Mutating a minibinder against a YHS domain-containing protein

The target is a YHS domain-containing protein, or possibly one domain of it.

Target sequence: MLALVLPLLGAAGTAGAASLVTTIVTDPLTGIAIGGYDPVSYFTERTPQMGRGDFEYVWAGVPWHFASAANLEVFRRSPEIYAPQYGGHGAMGVARGYLSQGNPRIYTVFKQRLYFFYSPANREAFLLAPDQAALDGEAHWQSLSAQLSAR

The starting binder has 81 residues and meets the target with two helices.

Starting sequence: SKKRTISELEFWIGVTKIDIKIEEHKLEEVKAAKAAAEAAGASERKVQRLQKKIDDVENEIYNLRKYLKKLQKEKAEAEAA

This is the structural model for those sequences.
């Protein structure tokens, strides 16, 4: 058991040694979740706010950035409330049974959950029947997230 | 959940076809933007970002076409029942 990695992987929970397994969409250059946008700010501000490196919290194996210490603390206490559904993957794609990148600038808050979309057209399609899309996405996400974890 | 009706399937087939056309147009635009950037001597990083965008659009079109076939199959099955 290699102690050097255990504290970081303990939060990630299940990855074997050397395996980087996350379901969270990250910036490919920095590894920061959801393009560095503050996930709490989607619920409190008219537009989402870019987070700062001064306010960083590692959750689900990746770093998250926040616009303030208060937002960081709110997220830390209840991250699953504020994190985007489907790890930030495009919600209409997940509802249709496939993975696509979610764009943190293309979103909706529906029934107090945050959804990202690949495109404005995807957001419009989701909103035509959002209860059904959310049900379909939930059903598909179990399989899709398992695929991500296995790679 | 509940089986979709033929009318509901036709509706979502239509929406999916629209989404495909929008992505096909976007693909043409991004390919043209990449070609223009290359001709203008843009940095390798900018060209790579445009190529990544092309790859993402192509992946979306692939998945949308696969989903469209699934809906069309479900409609055919509903019509046969």
């Amino acid at each position: 058991m290699l102690a050097l990695v255990l504290p970081l992987l303990g939060a990630a929970g299940t990855a074997g040694a050397a395996s980087l397994v996350t379901t969270i969409v990250t910036d490919p250059l920095t590894g920061i979740a959801i393009g560095g946008y503050d996930p709490v700010s989607y619920f409190t501000e008219r537009t989402p706010q870019m987070g700062r490196g001064d306010f960083e919290y590692v959750w689900a194996g990746v770093p998250w950035h926040f616009a303030s210490a208060a937002n960081l603390e709110v997220f830390r206490r209840s991250p699953e409330i504020y994190a985007p559904q489907y790890g930030g993957h495009g919600a209409m794609g997940v509802a249709r049974g496939y993975l696509s990148q979610g764009n943190p600038r293309i979103y909706t808050v529906f029934k107090q959950r945050l959804y990202f979309f690949y495109s404005p057209a995807n957001r419009e399609a989701f909103l035509l029947a959002p209860d059904q899309a959310a049900l379909d996405g939930e059903a598909h996400w179990q399989s899709l997230s398992a695929q991500l974890s296995a790679r | 959940s509940k089986k979709r009706t033929i009318s509901e399937l036709e509706f979502w087939i239509g929406v999916t076809k629209i989404d495909i056309k929008i992505e096909e147009h976007k693909l043409e635009e991004v390919k043209a933007a990449k070609a223009a950037a290359e001709a203008a001597g843009a940095s390798e990083r900018k060209v790579q970002r445009l190529q990544k965008k092309i790859d993402d659009v192509e992946n979306e079109i692939y998945n949308l076409r696969k989903y469209l076939k699934k809906l069309q199959k479900e409609k055919a099955e509903a019509e046969a029942a």

The site on the target includes Met92, Arg96, Ala121, Asn122, Ala125 and Leu128 in helices, and Tyr98, Tyr118, Ser119 and Ala129 in loops. All structures and changes in binding described here are computed, not measured. Each variant is compared with its parent, the best design up to that point.

The binder's Asp19, in the first helix, forms a salt bridge with target Arg96. Is Asp19Tyr better, worse or the same? Worse, by prediction. The ring rests on target Ala121 and Ala125, and binder Glu60 picks up Arg96 and Asn122 on the target, but binder Trp12 leaves target Ala129. Tyrosine may be too bulky here.

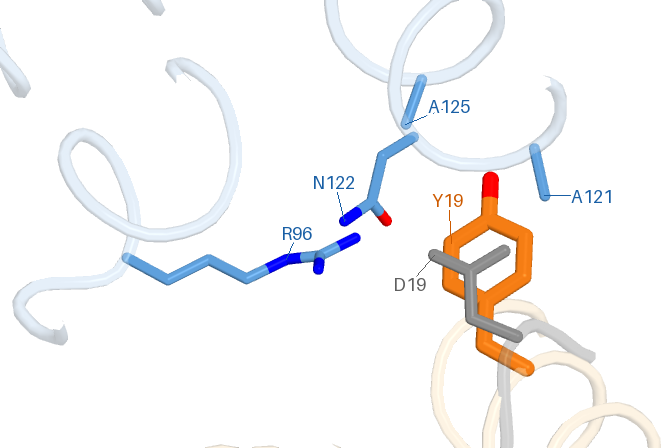
Asp19Tyr, with the old side chain in gray, the new one in orange, and target Arg96, Ala121, Asn122 and Ala125 in blue. Throughout, dashed lines are the polar contacts of just the one model drawn; a bond that most other predictions lack is treated as absent in the text.

One turn along, binder Glu23 lies against target Tyr118 and hydrogen-bonds to it. Does Glu23Lys bind more tightly? No; predicted binding is far weaker. No reliable bound arrangement emerges. Lysine reverses the charge and cannot accept a hydrogen bond, and either change could be responsible.

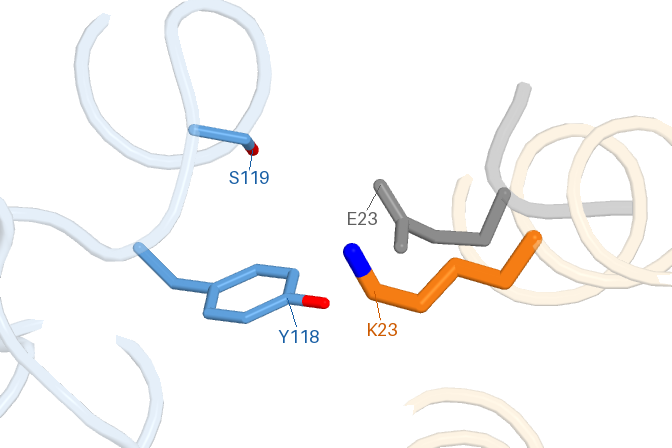
Glu23Lys beside target Tyr118 and Ser119.

How does Glu23Asp rate, shortening that same partner of target Tyr118? Neutral, most likely. Aspartate only grazes the tyrosine, while binder Glu60 gains a hydrogen bond to target Ser100. Together with the lysine result, this suggests that charge matters more than reach at this position.

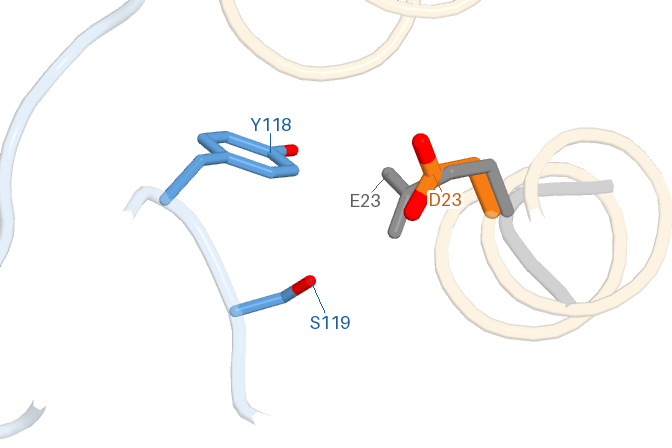
Glu23Asp beside target Tyr118 and Ser119.

Binder Lys26, further along the first helix, brushes target Tyr118. What is the effect of Lys26Trp? Unfavourable: modelled binding suffers. Tryptophan finds no lasting contact with the target, so its large ring probably offers nothing in return for the polar group it replaces.

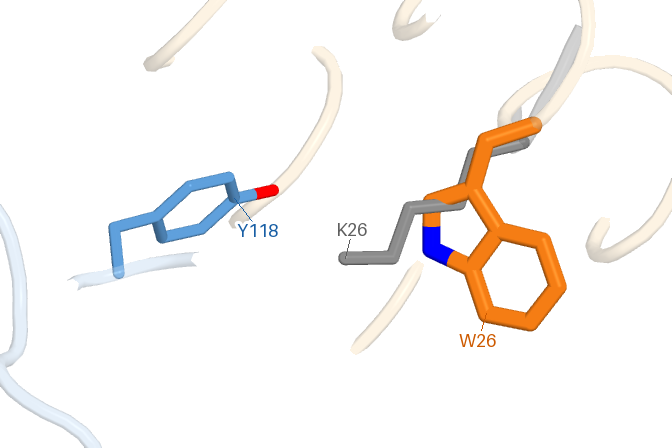
Lys26Trp near target Tyr118.

In the second helix, binder Glu60 hydrogen-bonds to target Tyr98 and sits against both that ring and Tyr118. Does Glu60Gln come out better, worse or the same? It is predicted to be worse. Glutamine keeps Tyr118 but loses Tyr98. As the two side chains are nearly the same size, the negative charge is probably what is missed.

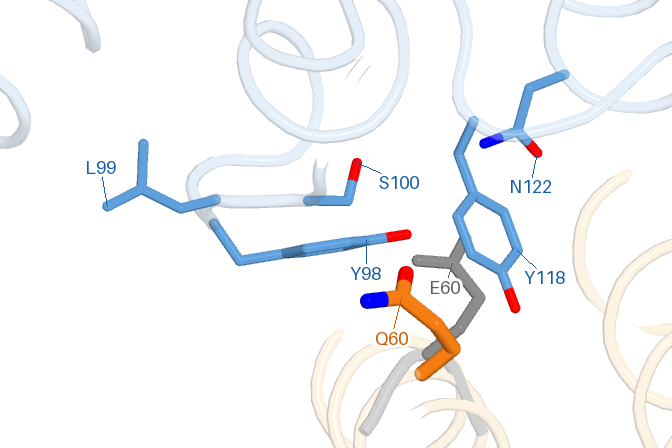
Glu60Gln among target Tyr98, Leu99, Ser100, Tyr118 and Asn122.

Binder Arg45, also in the second helix, just reaches the target's Leu29. Does Arg45Trp tighten binding? No, computed binding is essentially unchanged. Tryptophan makes no consistent target contact, and the position seems too peripheral to matter.

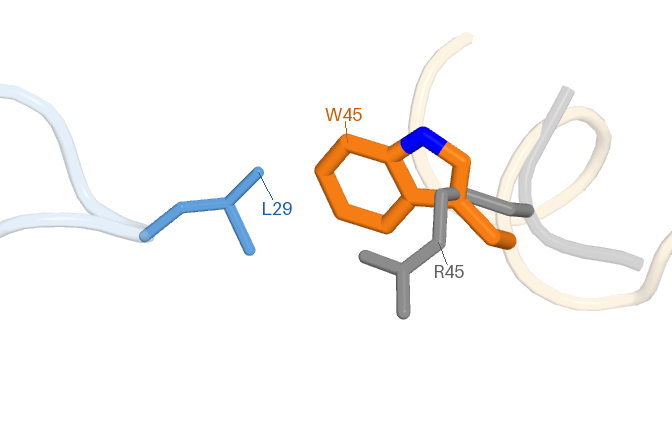
Arg45Trp near target Leu29.

Binder Tyr67, later in that helix, rests against target Arg96. How should Tyr67Phe be rated? Probably neutral. Phenylalanine keeps the contact, although binder Trp12 slips off target Ala129. The hydroxyl appears dispensable.

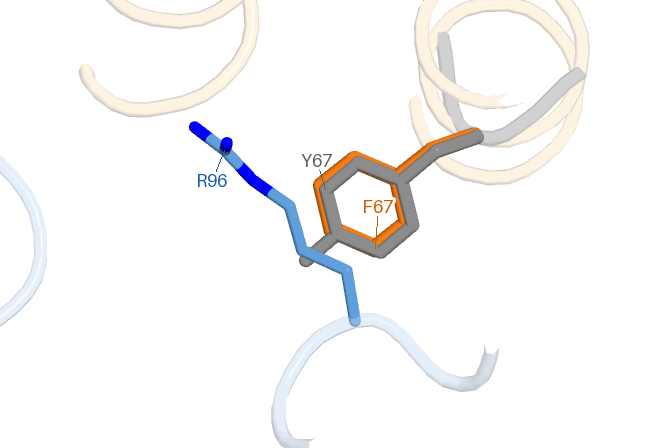
Tyr67Phe against target Arg96.

What does Glu60Asp do, at the binder residue that touches target Tyr98 and Tyr118? Predicted binding suffers badly. The model finds no convincing placement for the binder. Aspartate keeps the charge but is one carbon shorter, so this position seems to need glutamate's length as well as its charge.

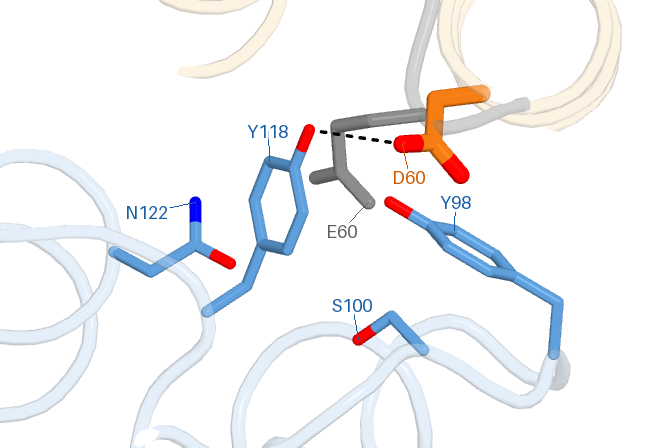
Glu60Asp among target Tyr98, Ser100, Tyr118 and Asn122.

Binder Ile22, in the first helix, skims target Ala121. Is Ile22Ala better, worse or the same? Better, the prediction says, and it becomes the parent. Alanine has no stable target contact, so the contacts do not explain the gain. It may relieve crowding, or help simply because alanine favours helices.

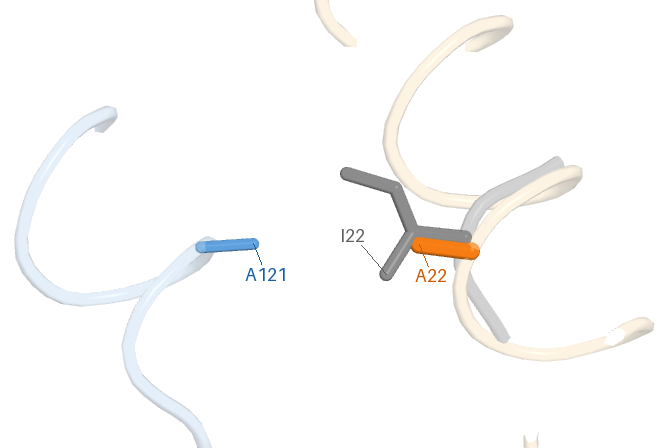
Ile22Ala near target Ala121.

Does Tyr67Lys, replacing the binder's ring on target Arg96, bind more tightly than this parent? No; it is expected to bind far more weakly. The binder settles in a different position, with lysine holding on to nothing on the target. Losing the ring and bringing a positive charge near arginine could both contribute.

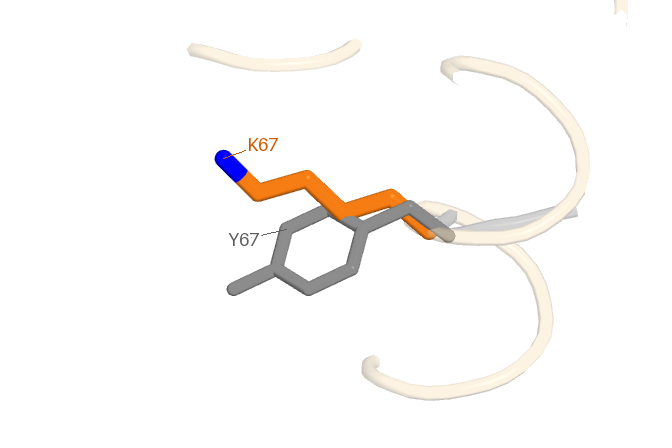
Tyr67Lys, with the parent overlaid on the variant and no target residue close enough to be drawn.

Binder Thr16, in the first helix, lightly touches target Arg96. How does Thr16Gln rate? Very harmful, most likely. Glutamine hydrogen-bonds to the arginine, but binder Leu64 loses its contact with that same residue. The longer side chain may disturb packing that is worth more than the new bond.

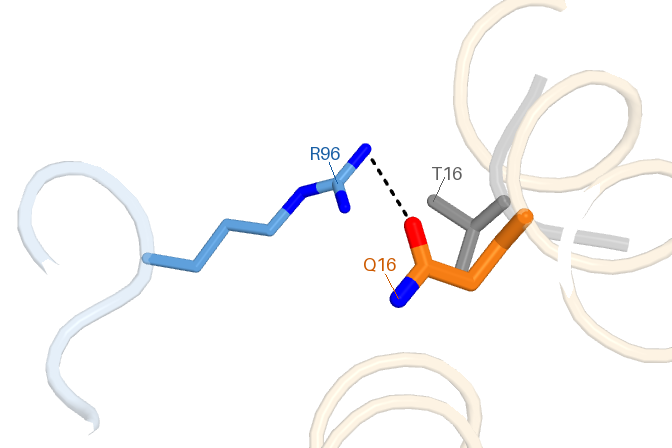
Thr16Gln beside target Arg96.

Binder Asp19 still has its salt bridge to target Arg96. What is the effect of Asp19Thr? Favourable: predicted binding improves, and the mutation joins Ile22Ala in the parent. Threonine makes only faint contact with target Arg96, Ala121 and Asn122. Tyrosine also gave up the salt bridge and fared worse, so a small, uncharged side chain seems to suit this spot, perhaps because burying it costs little.

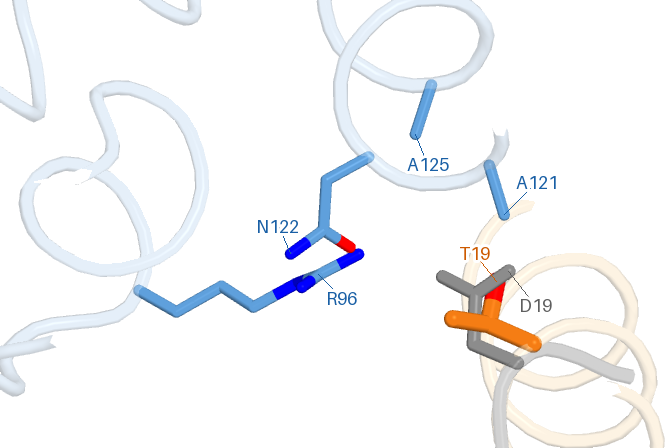
Asp19Thr among target Arg96, Ala121, Asn122 and Ala125.

Binder Lys26 has only its glancing contact with target Tyr118. Is Lys26Arg better, worse or the same? It is computed to be better, and is carried forward. Arginine only brushes target Tyr118 and Ser119, but the first helix shifts its contacts. Binder Trp12 trades target Leu128 for Met92, binder Val15 gains target Ala125, and binder Thr19 settles on target Ala121, while binder Glu23 loses its hydrogen bond to Tyr118. Any benefit may be indirect.

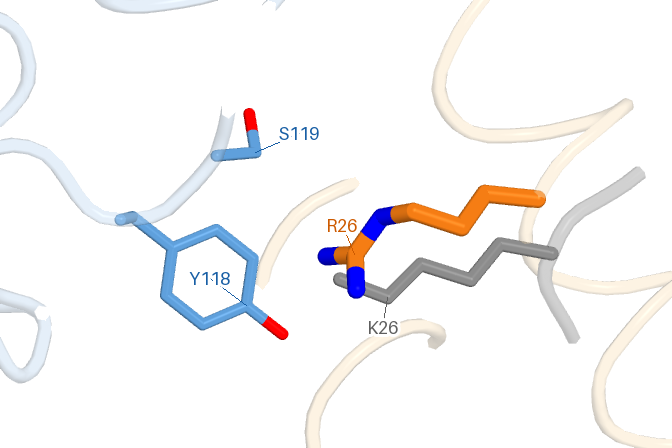
Lys26Arg beside target Tyr118 and Ser119.

Binder Val15 now lies against target Ala125 and Leu128. Does Val15Ile bind more tightly? No, modelled binding stays about level. Isoleucine touches the same pair, so this nonpolar patch apparently accepts an extra carbon without rewarding it.

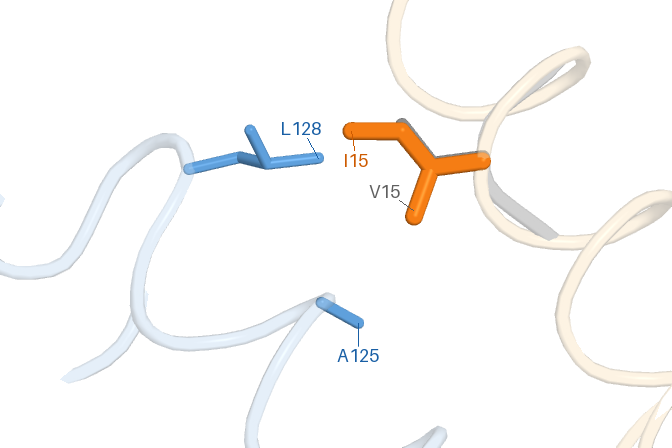
Val15Ile against target Ala125 and Leu128.

Binder Arg26 grazes target Tyr118 and Ser119. How does Arg26Asn rate? Neutral, in all likelihood, so arginine stays. Asparagine has no persistent target contact; binder Glu23 gains packing against target Tyr118, and binder Trp12 leaves target Met92. Positive charge therefore seems unnecessary here, and the contacts do not settle why arginine outdoes lysine.

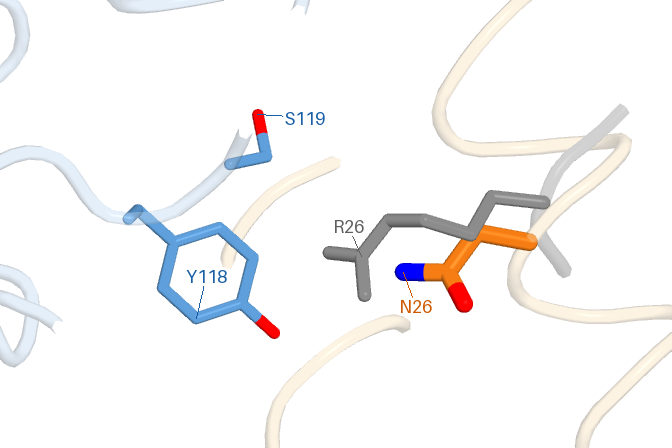
Arg26Asn near target Tyr118 and Ser119.

Binder Leu64, in the second helix, presses against target Arg96. What effect does Leu64Met have? Predicted binding is much as before. Methionine keeps that contact, and binder Thr19 gains one with target Asn122. Either nonpolar side chain seems able to cover the arginine.

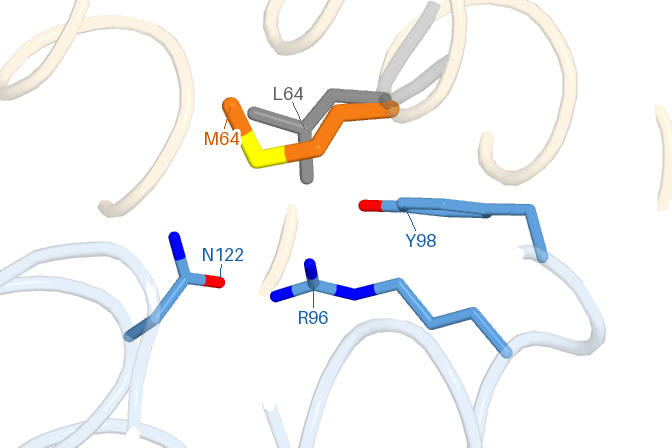
Leu64Met near target Arg96, Tyr98 and Asn122.

With binder Tyr67 still resting on target Arg96, is Tyr67Leu better, worse or the same? Far worse, by prediction. Leucine still touches the arginine, but binder Trp12 and Thr19 lose target Met92 and Ala121 respectively. Since phenylalanine is tolerated and lysine and leucine are not, an aromatic ring is the likely requirement, perhaps for a cation–π interaction with arginine.

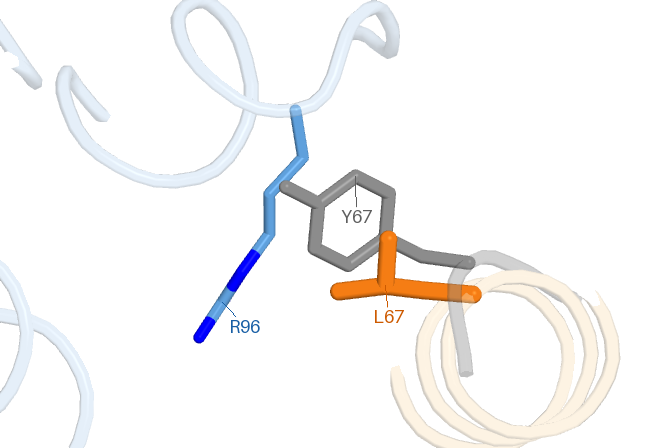
Tyr67Leu against target Arg96.

Binder Asn63, in the second helix, leans on target Tyr98. Does Asn63Leu bind more tightly? No, there is essentially no predicted change. Leucine leans on the same ring, suggesting that a side chain of this size serves whether polar or not.

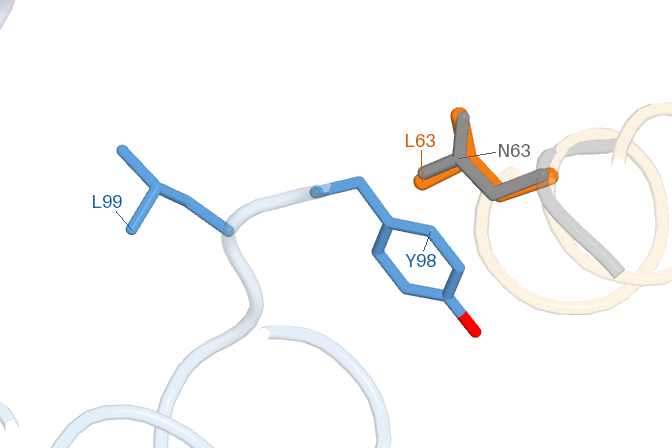
Asn63Leu beside target Tyr98 and Leu99.

The best design overall carries Asp19Thr, Ile22Ala and Lys26Arg. It is predicted to bind far better than the starting design, and its interface is modelled with confidence.

Final sequence: SKKRTISELEFWIGVTKITIKAEEHRLEEVKAAKAAAEAAGASERKVQRLQKKIDDVENEIYNLRKYLKKLQKEKAEAEAA

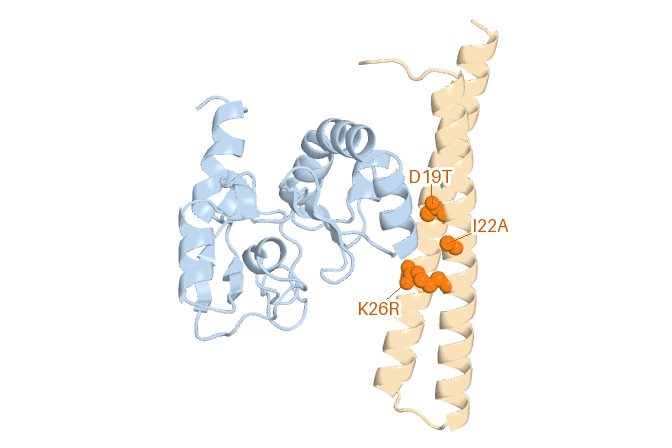
The whole final complex, with the target in pale blue, the binder in pale orange, and side chains that differ from the start as orange spheres.

So what does this target want from a binder? On the second helix, the predictions favour glutamate at position 60, which in the final model forms a salt bridge with target Arg96, hydrogen-bonds to target Tyr98 and Asn122, and lies against target Tyr118. They favour an aromatic ring at 67 and leucine or methionine at 64, both against Arg96, and accept asparagine or leucine at 63, against Tyr98. Binder Asp56 and Val57 add hydrogen bonds to Tyr118, though neither is tested by mutation.

On the first helix, binder Phe11 and Trp12, also untested, join valine or isoleucine at 15 to cover target Met92, Ala125, Leu128 and Ala129. The predictions favour small side chains near target Ala121, namely threonine at 19 and alanine at 22. They also favour an acid at 23, where glutamate ends up hydrogen-bonded to target Ser119, and arginine or asparagine at 26.

They disfavour shortening or neutralising binder Glu60, removing the ring at 67, placing lysine at 23 or glutamine at 16, and adding the bulk of tyrosine at 19 or tryptophan at 26.